# Editing a minibinder against a Peribacillus NAD(P)H-binding protein

Target, an NAD(P)H-binding protein from Peribacillus: MDKNGAIKLVDAAKKNGIERFVMLSSFGSDNPEQAQEGMRHYLEAKHDADEYLKASELTYTIVRPVTLTNEQAIGKIFADEKVDHTNKSIPRTDVAAVLAQSVIEEKTFNKTFKIFSGTLRIKEALNNI

Starting binder: SPWSQIAAILIVIFQVIMESREIAEENADETVEDFKELLKEYRPSKNIKKLAKSILDMIEEEFEDNPEDKEMLKLFKKFKKKFEKKLEEE

A model of the two together, with the target as the first chain:
């Protein structure tokens, strides 16, 4: 799906008076030109959606997970605005929990940050950003 | 506001489903179940459930007005059907 569905969701939120938006982005979306072969188009779409959301008037949070897995959730992550490189991964269910918790977590409002599996409970990790 | 928070949660759920589309539709079912407890933490009344359905309808209408969004509309309708079923089970 090379049309940017995330931008359509941002537009739908704005049209309907929704003021809060948490974006599922990707670890490499800040530098899509450095992407591995085959990932550049995907990361360019994520980058475009991130920038579109930042330029909106919505109270945003942009979450950039590393590689997602189908493993069981562990409920523990690391979250940081500045992470250069990692070979880590994160269960999809933990990513979903981070996104959902971010909706109400004021420390994440208008923040962009990267996540991967770690040792902090999700709420604690989000409060350290 | 509870309205914006419920809407944001619905949009999060749909984004997770969009991200896992190529993996399997089984992940969509698991994702809806995992977020069910977050909706309960808002202690949804009949009014909040009605608002959630209204938000889902408004998002669907947005995709229907854009013919290039046919694949997104199909995925969204599938999500909406599953989510509304889960709301009614409570």
């Amino acid at each position: 799906m090379d049309k940017n569905g995330a931008i359509k969701l941002v537009d739908a939120a704005k049209k309907n008076g929704i003021e809060r938006f948490v974006m599922l982005s990707s670890f490499g979306s800040d530098n899509p030109e450095q992407a591995q072969e085959g990932m550049r188009h995907y990361l360019e779409a994520k980058h475009d959606a991130d920038e579109y959301l930042k330029a909106s008037e919505l109270t945003y949070t942009i979450v950039r997970p590393v590689t997602l897995t189908n493993e069981q959730a562990i409920g523990k992550i690391f979250a940081d605005e500045k992470v250069d490189h990692t070979n880590k991964s994160i269960p999809r269910t933990d990513v979903a929990a981070v996104l959902a918790q971010s909706v109400i977590e004021e420390k994440t409002f208008n923040k962009t940050f990267k996540i991967f599996s770690g040792t902090l409970r999700i709420k604690e990790a989000l409060n350290n950003i | 506001s509870p309205w914006s928070q419920i809407a944001a949660i619905l949009i999060v759920i749909f984004q997770v489903i969009m991200e896992s589309r190529e993996i399997a539709e089984e992940n969509a079912d698991e994702t809806v179940e995992d977020f069910k407890e977050l909706l309960k933490e808002y202690r949804p009344s009949k009014n909040i459930k009605k608002l959630a359905k209204s938000i889902l309808d408004m998002i669907e209408e947005e995709f229907e007005d854009n013919p290039e969004d046919k694949e997104m509309l199909k995925l969204f309708k599938k999500f909406k059907k599953k989510f509304e079923k889960k709301l009614e089970e409570e």

All structures and effects on binding described here are computer predictions, not measurements.

## Contacts with the target's helices

Variant 1 gives the binder glutamate in place of Met18, aspartate in place of Glu30 and leucine in place of Asp69. Predicted affinity holds about level, so the starting design stays. Residue 18 leaves target Gly5 and only grazes target Met1, while residue 30 has no lasting contact either way. Leu69 replaces a salt bridge to target Lys8 with packing, suggesting that the bridge is dispensable.

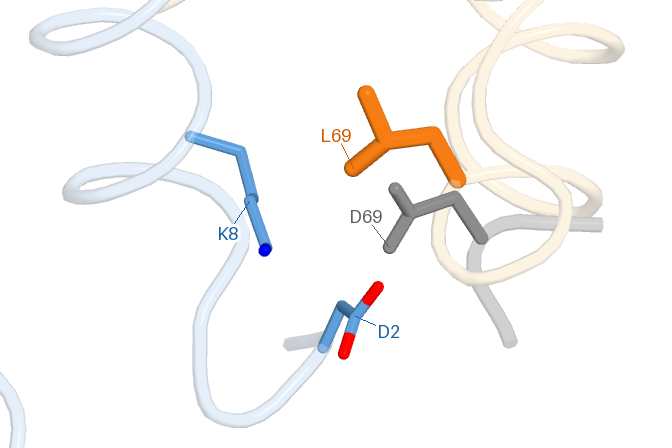
Leucine (orange, new) in place of binder Asp69 (gray, old), with target Asp2 and Lys8 in blue. In every panel, a dashed line is a polar contact in that particular model; a bond that most other predictions lack is treated as absent in the text.

Variant 2 has leucine in place of binder Ile9. The modelled interaction hardly changes, and the edit is dropped. Packing shifts from target Val103 to Ala100, which binder Leu38 stops touching, so the hydrophobic gains and losses may cancel.

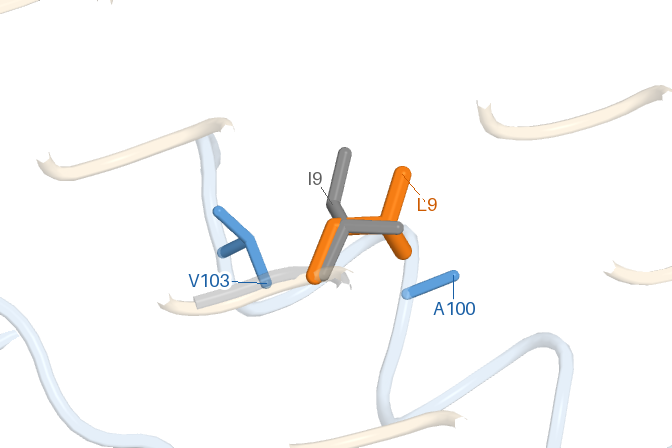
Leucine in place of binder Ile9, with target Ala100 and Val103.

Variant 3 puts proline in place of binder Asp69. Predicted affinity falls sharply, and the binder cannot be placed reliably. Since losing the bridge to target Lys8 is tolerated in variant 1, the likelier cause is disruption of binder helix 4: proline lacks the backbone NH that helical hydrogen bonding needs.

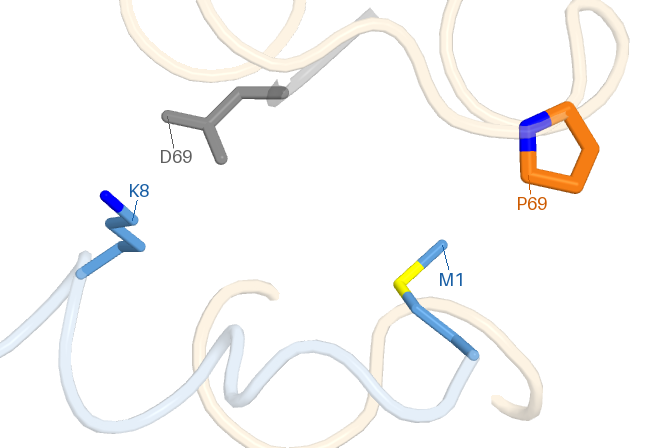
Proline in place of binder Asp69, overlaid on the earlier pose, with target Met1 and Lys8.

Variant 4, glutamate in place of binder Asn27, leaves predicted affinity much the same and is not kept. Asparagine brushes target Asn70 and Arg92. Glutamate brushes only the arginine, forming no salt bridge despite their opposite charges.

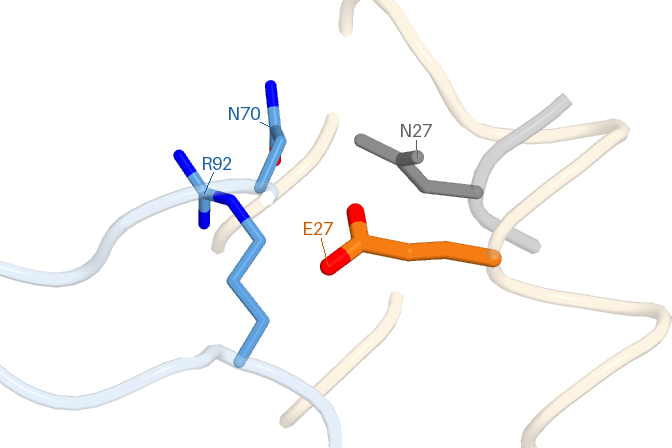
Glutamate in place of binder Asn27, with target Asn70 and Arg92.

In variant 5, the binder has tyrosine in place of Ile23, leucine in place of Phe35 and histidine in place of Glu62. The modelled interaction gets weaker. Tyr23 rests against target Arg92, but Leu35 loses the ring's packing with target Ala96 and Ala100. His62 gives up target Ala12 and a salt bridge to target Lys15. Either loss could outweigh the gains, which include new hydrogen bonds elsewhere.

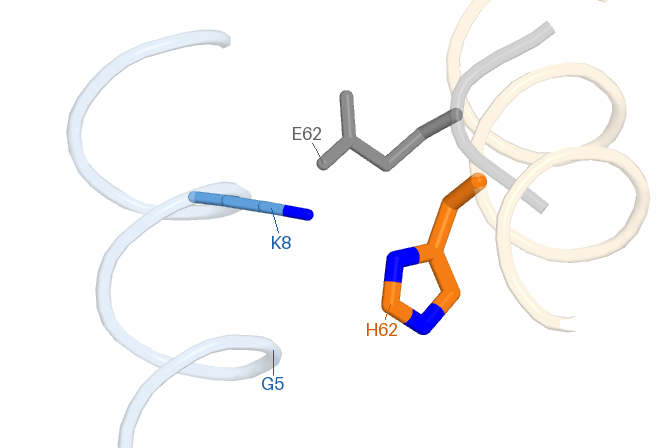
Histidine in place of binder Glu62, with the old binder overlaid on the new pose beside target Gly5 and Lys8.

Variant 6 gives the binder glutamate in place of Gln5, aspartate in place of Glu62 and aspartate in place of Glu71. Predicted affinity is essentially unchanged, and the start remains the best design so far. Glu5 still lies against target Val103 and Ile104, and Asp62 preserves the contacts with target Ala12 and Lys15. Residue 71 stays off the interface.

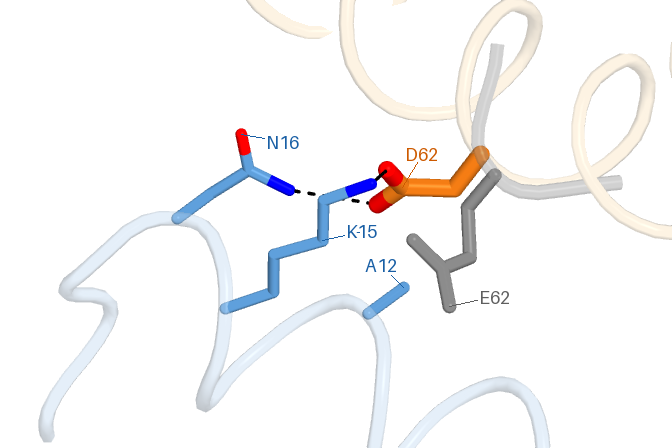
Aspartate in place of binder Glu62, with target Ala12, Lys15 and Asn16.

## The target's central strand and the periphery

Variant 7 combines histidine in place of Gln15, methionine in place of Ile59 and lysine in place of Glu68 on the binder. The modelled interaction gets much weaker, with no dependable pose. Binder Gln15 normally hydrogen-bonds to the backbone of target Val22 and Leu24, an arrangement that suits an amide able both to donate and to accept. Histidine may not match it, although reversing the charge that pairs with target Lys3 could also contribute.

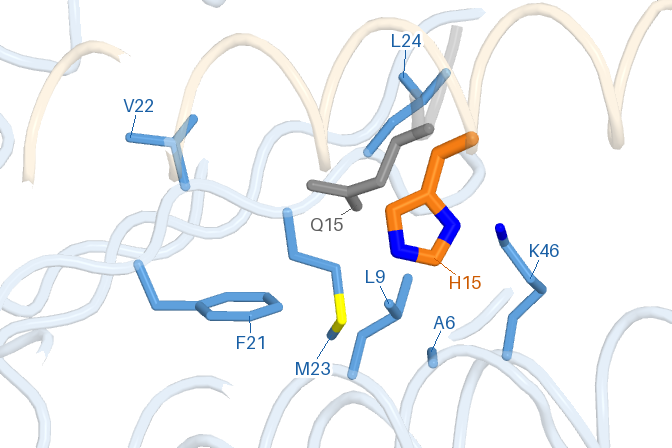
Histidine in place of binder Gln15, with target residues including Val22, Met23 and Leu24.

Variant 8 gives the binder leucine in place of Glu30 and tyrosine in place of Leu51. Predicted affinity rises, making this the best design so far, and both edits carry forward. Neither position, in helices 2 and 3 respectively, touches the target consistently before or after, so the contacts do not explain the gain.

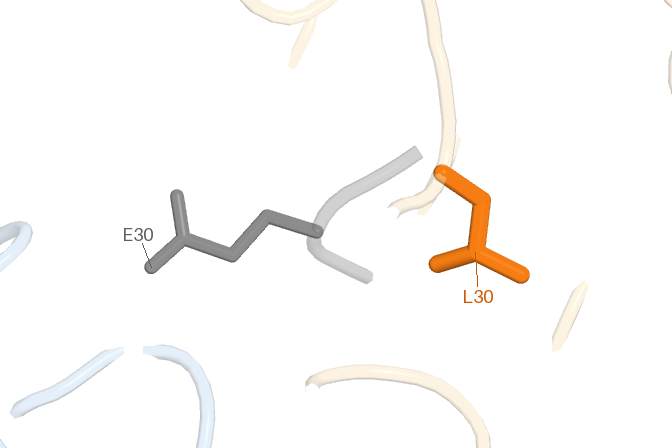
Leucine in place of binder Glu30, with the old binder overlaid on the new pose and no target residue near enough to draw.

In variant 9, the binder takes arginine in place of Ser20, threonine in place of Asn27 and alanine in place of Ile59. Predicted affinity falls steeply, and the pose becomes uncertain. In the best design so far, binder Ser20 and Asn27 hydrogen-bond to target Arg92 and Asn70, respectively. Losing those bonds or bringing two arginines together may be costly, as may a cavity left by alanine.

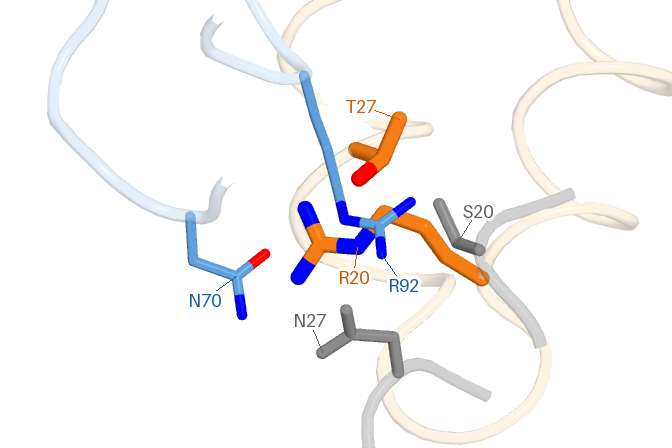
Arginine and threonine in place of binder Ser20 and Asn27, with target Asn70 and Arg92.

Variant 10, tyrosine in place of binder Ile11, makes the modelled interaction far weaker. Isoleucine reaches from helix 1 to Phe21 on the target's strand. No reliable pose emerges with tyrosine, whose ring and hydroxyl are probably too bulky or polar for this hydrophobic spot.

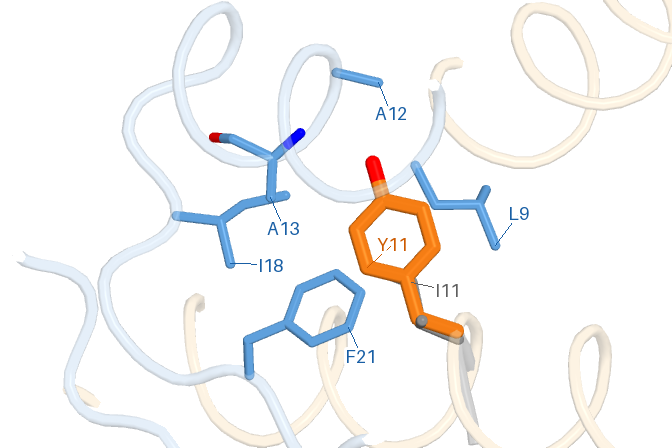
Tyrosine in place of binder Ile11, with target residues including Leu9, Ile18 and Phe21.

## The loops flanking the target's strand

Variant 11 puts tyrosine in place of both Ser4 and Ala7 on the binder. Predicted affinity falls a long way, and no convincing complex forms. Binder Ser4 had bonded to the backbone of target Glu19 and Arg20, with binder Ala7 against target Ile18. Such a close approach probably leaves little room for rings.

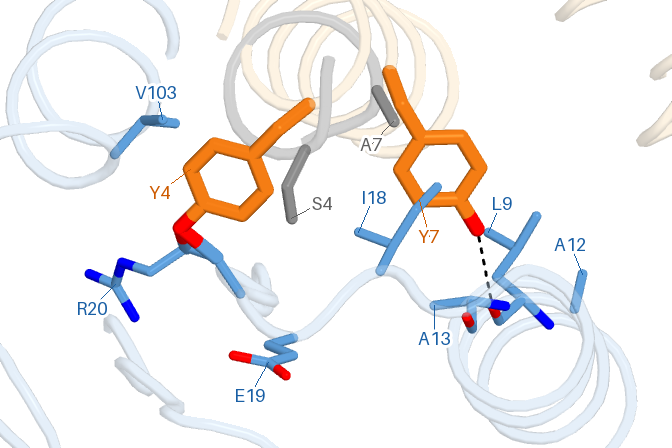
Tyrosines in place of binder Ser4 and Ala7, with target residues including Ile18, Glu19 and Arg20.

Variant 12 has arginine in place of binder Glu19. The modelled interaction gets stronger, and the edit joins the best design so far. Glutamate's salt bridge to target Lys46 gives way to a meeting of like charges. However, arginine keeps the packing with target Leu24 and the hydrogen bond to target Tyr42, and adds bonds to the backbone of target Leu24 and Ser25. Its reach and hydrogen-bond donors seem to outweigh the repulsion.

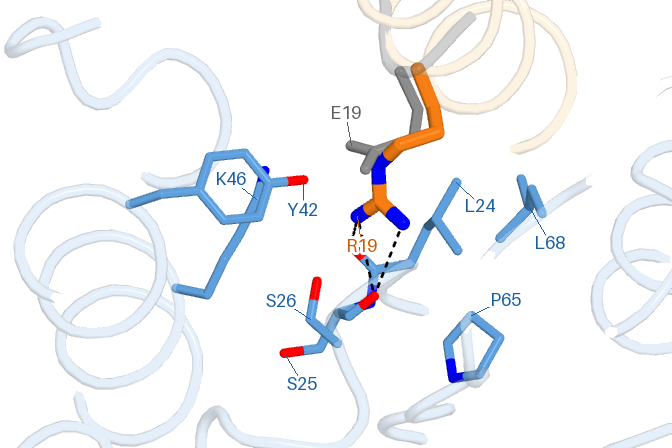
Arginine in place of binder Glu19, with target residues including Leu24, Ser25, Tyr42 and Lys46.

Variant 13 gives the binder asparagine in place of Ser4 and tyrosine in place of Phe14. Predicted affinity falls greatly, leaving no trustworthy pose. Asparagine may be too long to reproduce serine's bond to the backbone of target Glu19, or tyrosine's hydroxyl may sit poorly where phenylalanine meets target Leu9. The two effects cannot be separated.

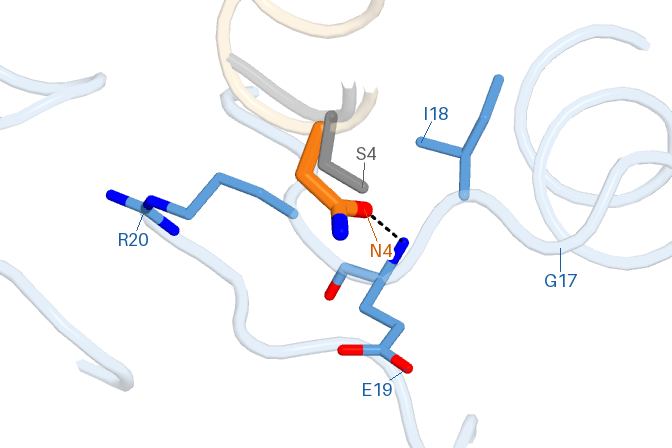
Asparagine in place of binder Ser4, with target Gly17 through Arg20.

## The target helix around Ala100 and the binder's first helix

In variant 14, the binder receives isoleucine in place of Asp34, tyrosine in place of Lys36 and glutamine in place of Leu38. Predicted affinity rises, and all three edits enter the best design so far. Where aspartate only skims target Arg92 and Thr93, Ile34 settles against target Ala97. Gln38 keeps leucine's contact with target Ala100 and adds a hydrogen bond to target Gln101, while residue 36 stays off the interface. Binder helix 2 plausibly fits better, though no single edit can take the credit.

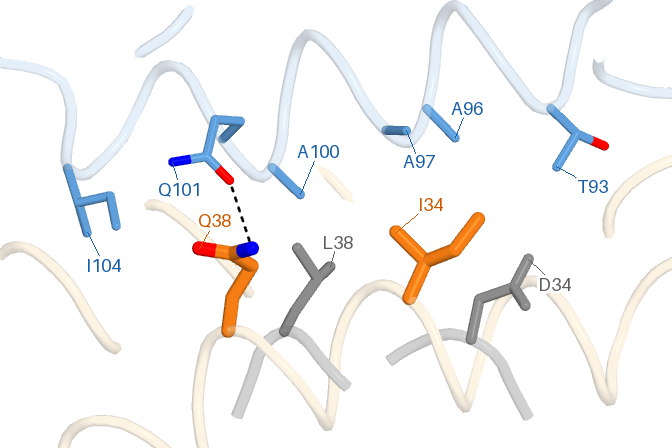
Isoleucine and glutamine in place of binder Asp34 and Leu38, with the old binder overlaid on the new pose near target Ala97, Ala100 and Gln101.

Variant 15 puts tryptophan in place of both Ala7 and Ser20 on the binder. The modelled interaction gets much weaker. Trp7 adds contacts with target Ala12 and Ala13, and Trp20 with target Leu68 and Val95. But serine's hydrogen bond to target Arg92 disappears, and binder Gln15, Val16 and Leu30 lose packing, suggesting that the rings wedge the surfaces apart.

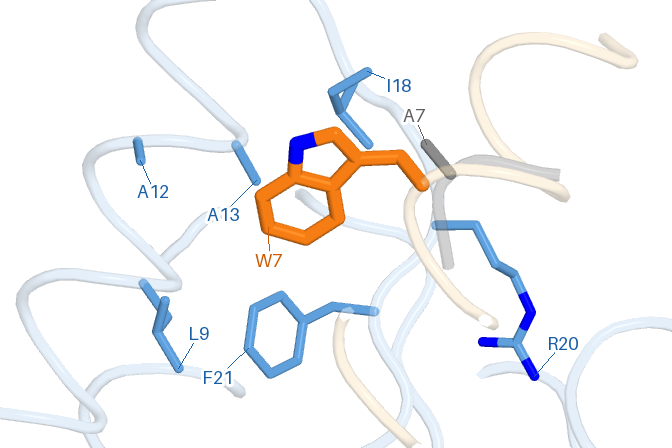
Tryptophan in place of binder Ala7, with target residues including Ala12, Ala13 and Ile18.

Variant 16 gives the binder leucine in place of Ala8, isoleucine in place of Gln15 and serine in place of Glu22. Predicted affinity falls sharply, and the binder's placement is unresolved. Isoleucine cannot make glutamine's bonds to the target backbone, serine cannot form glutamate's salt bridge with target Arg92, and leucine may crowd target Arg20 and Val103. Any of these could be responsible.

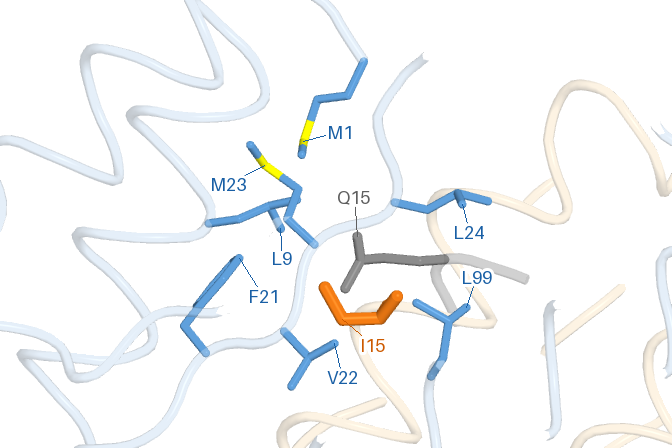
Isoleucine in place of binder Gln15, with target residues including Leu9, Val22 and Leu24.

With phenylalanine in place of binder Ser4, variant 17 has a far weaker modelled interaction. The ring lies against target Glu19 and Arg20, but serine's hydrogen bond is gone, as is binder Arg19's bond to target Leu24. This lone edit suggests that position 4 needs a small polar side chain, consistent with variants 11 and 13.

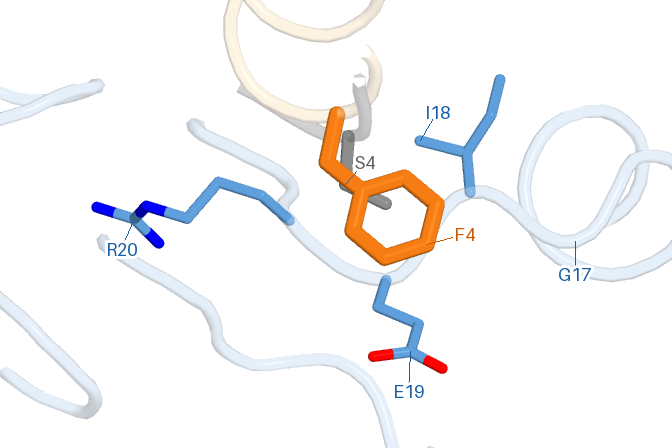
Phenylalanine in place of binder Ser4, with target Gly17 through Arg20.

## The whole interface

The best design overall is variant 14, with predicted affinity far above the start. It carries the new residues Arg19, Leu30, Ile34, Tyr36, Gln38 and Tyr51.

Final binder: SPWSQIAAILIVIFQVIMRSREIAEENADLTVEIFYEQLKEYRPSKNIKKYAKSILDMIEEEFEDNPEDKEMLKLFKKFKKKFEKKLEEE

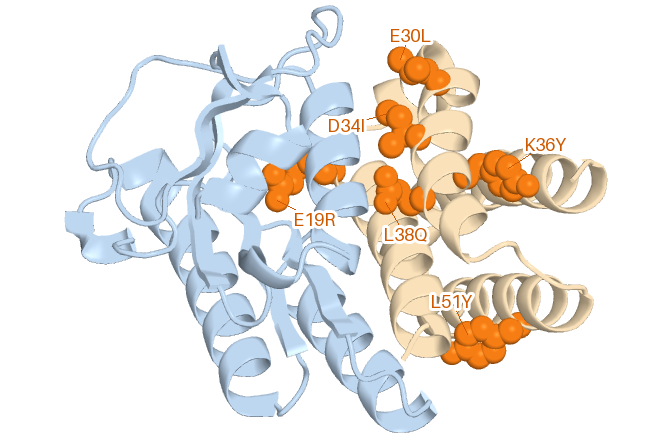
The final complex, with the target pale blue, the binder pale orange and side chains that differ from the start as orange spheres.

The predictions favor a binder whose first helix fits closely against the target's strand and its flanking loops. That means serine at position 4, probably alanine at 7 and 8, and hydrophobic side chains at 11 and 14. Hydrogen bonds to the target's backbone recur, from binder Ser4, Gln15 and Arg19, with arginine preferred even at the cost of a salt bridge.

Alongside, the favored design meets target Arg92 with binder Ser20 and Glu22, covers the target's helical alanines with hydrophobic Ile34 and Phe35, and offers Gln38 to target Gln101. The evidence for these choices comes only from combined edits.

The predictions argue against phenylalanine at binder position 4, tyrosine at 11 and proline at 69. Less certainly, they disfavor bulk at 7, 8 or 20 and losing the amide at 15. Extra packing seems a poor trade when it displaces a well-placed hydrogen bond.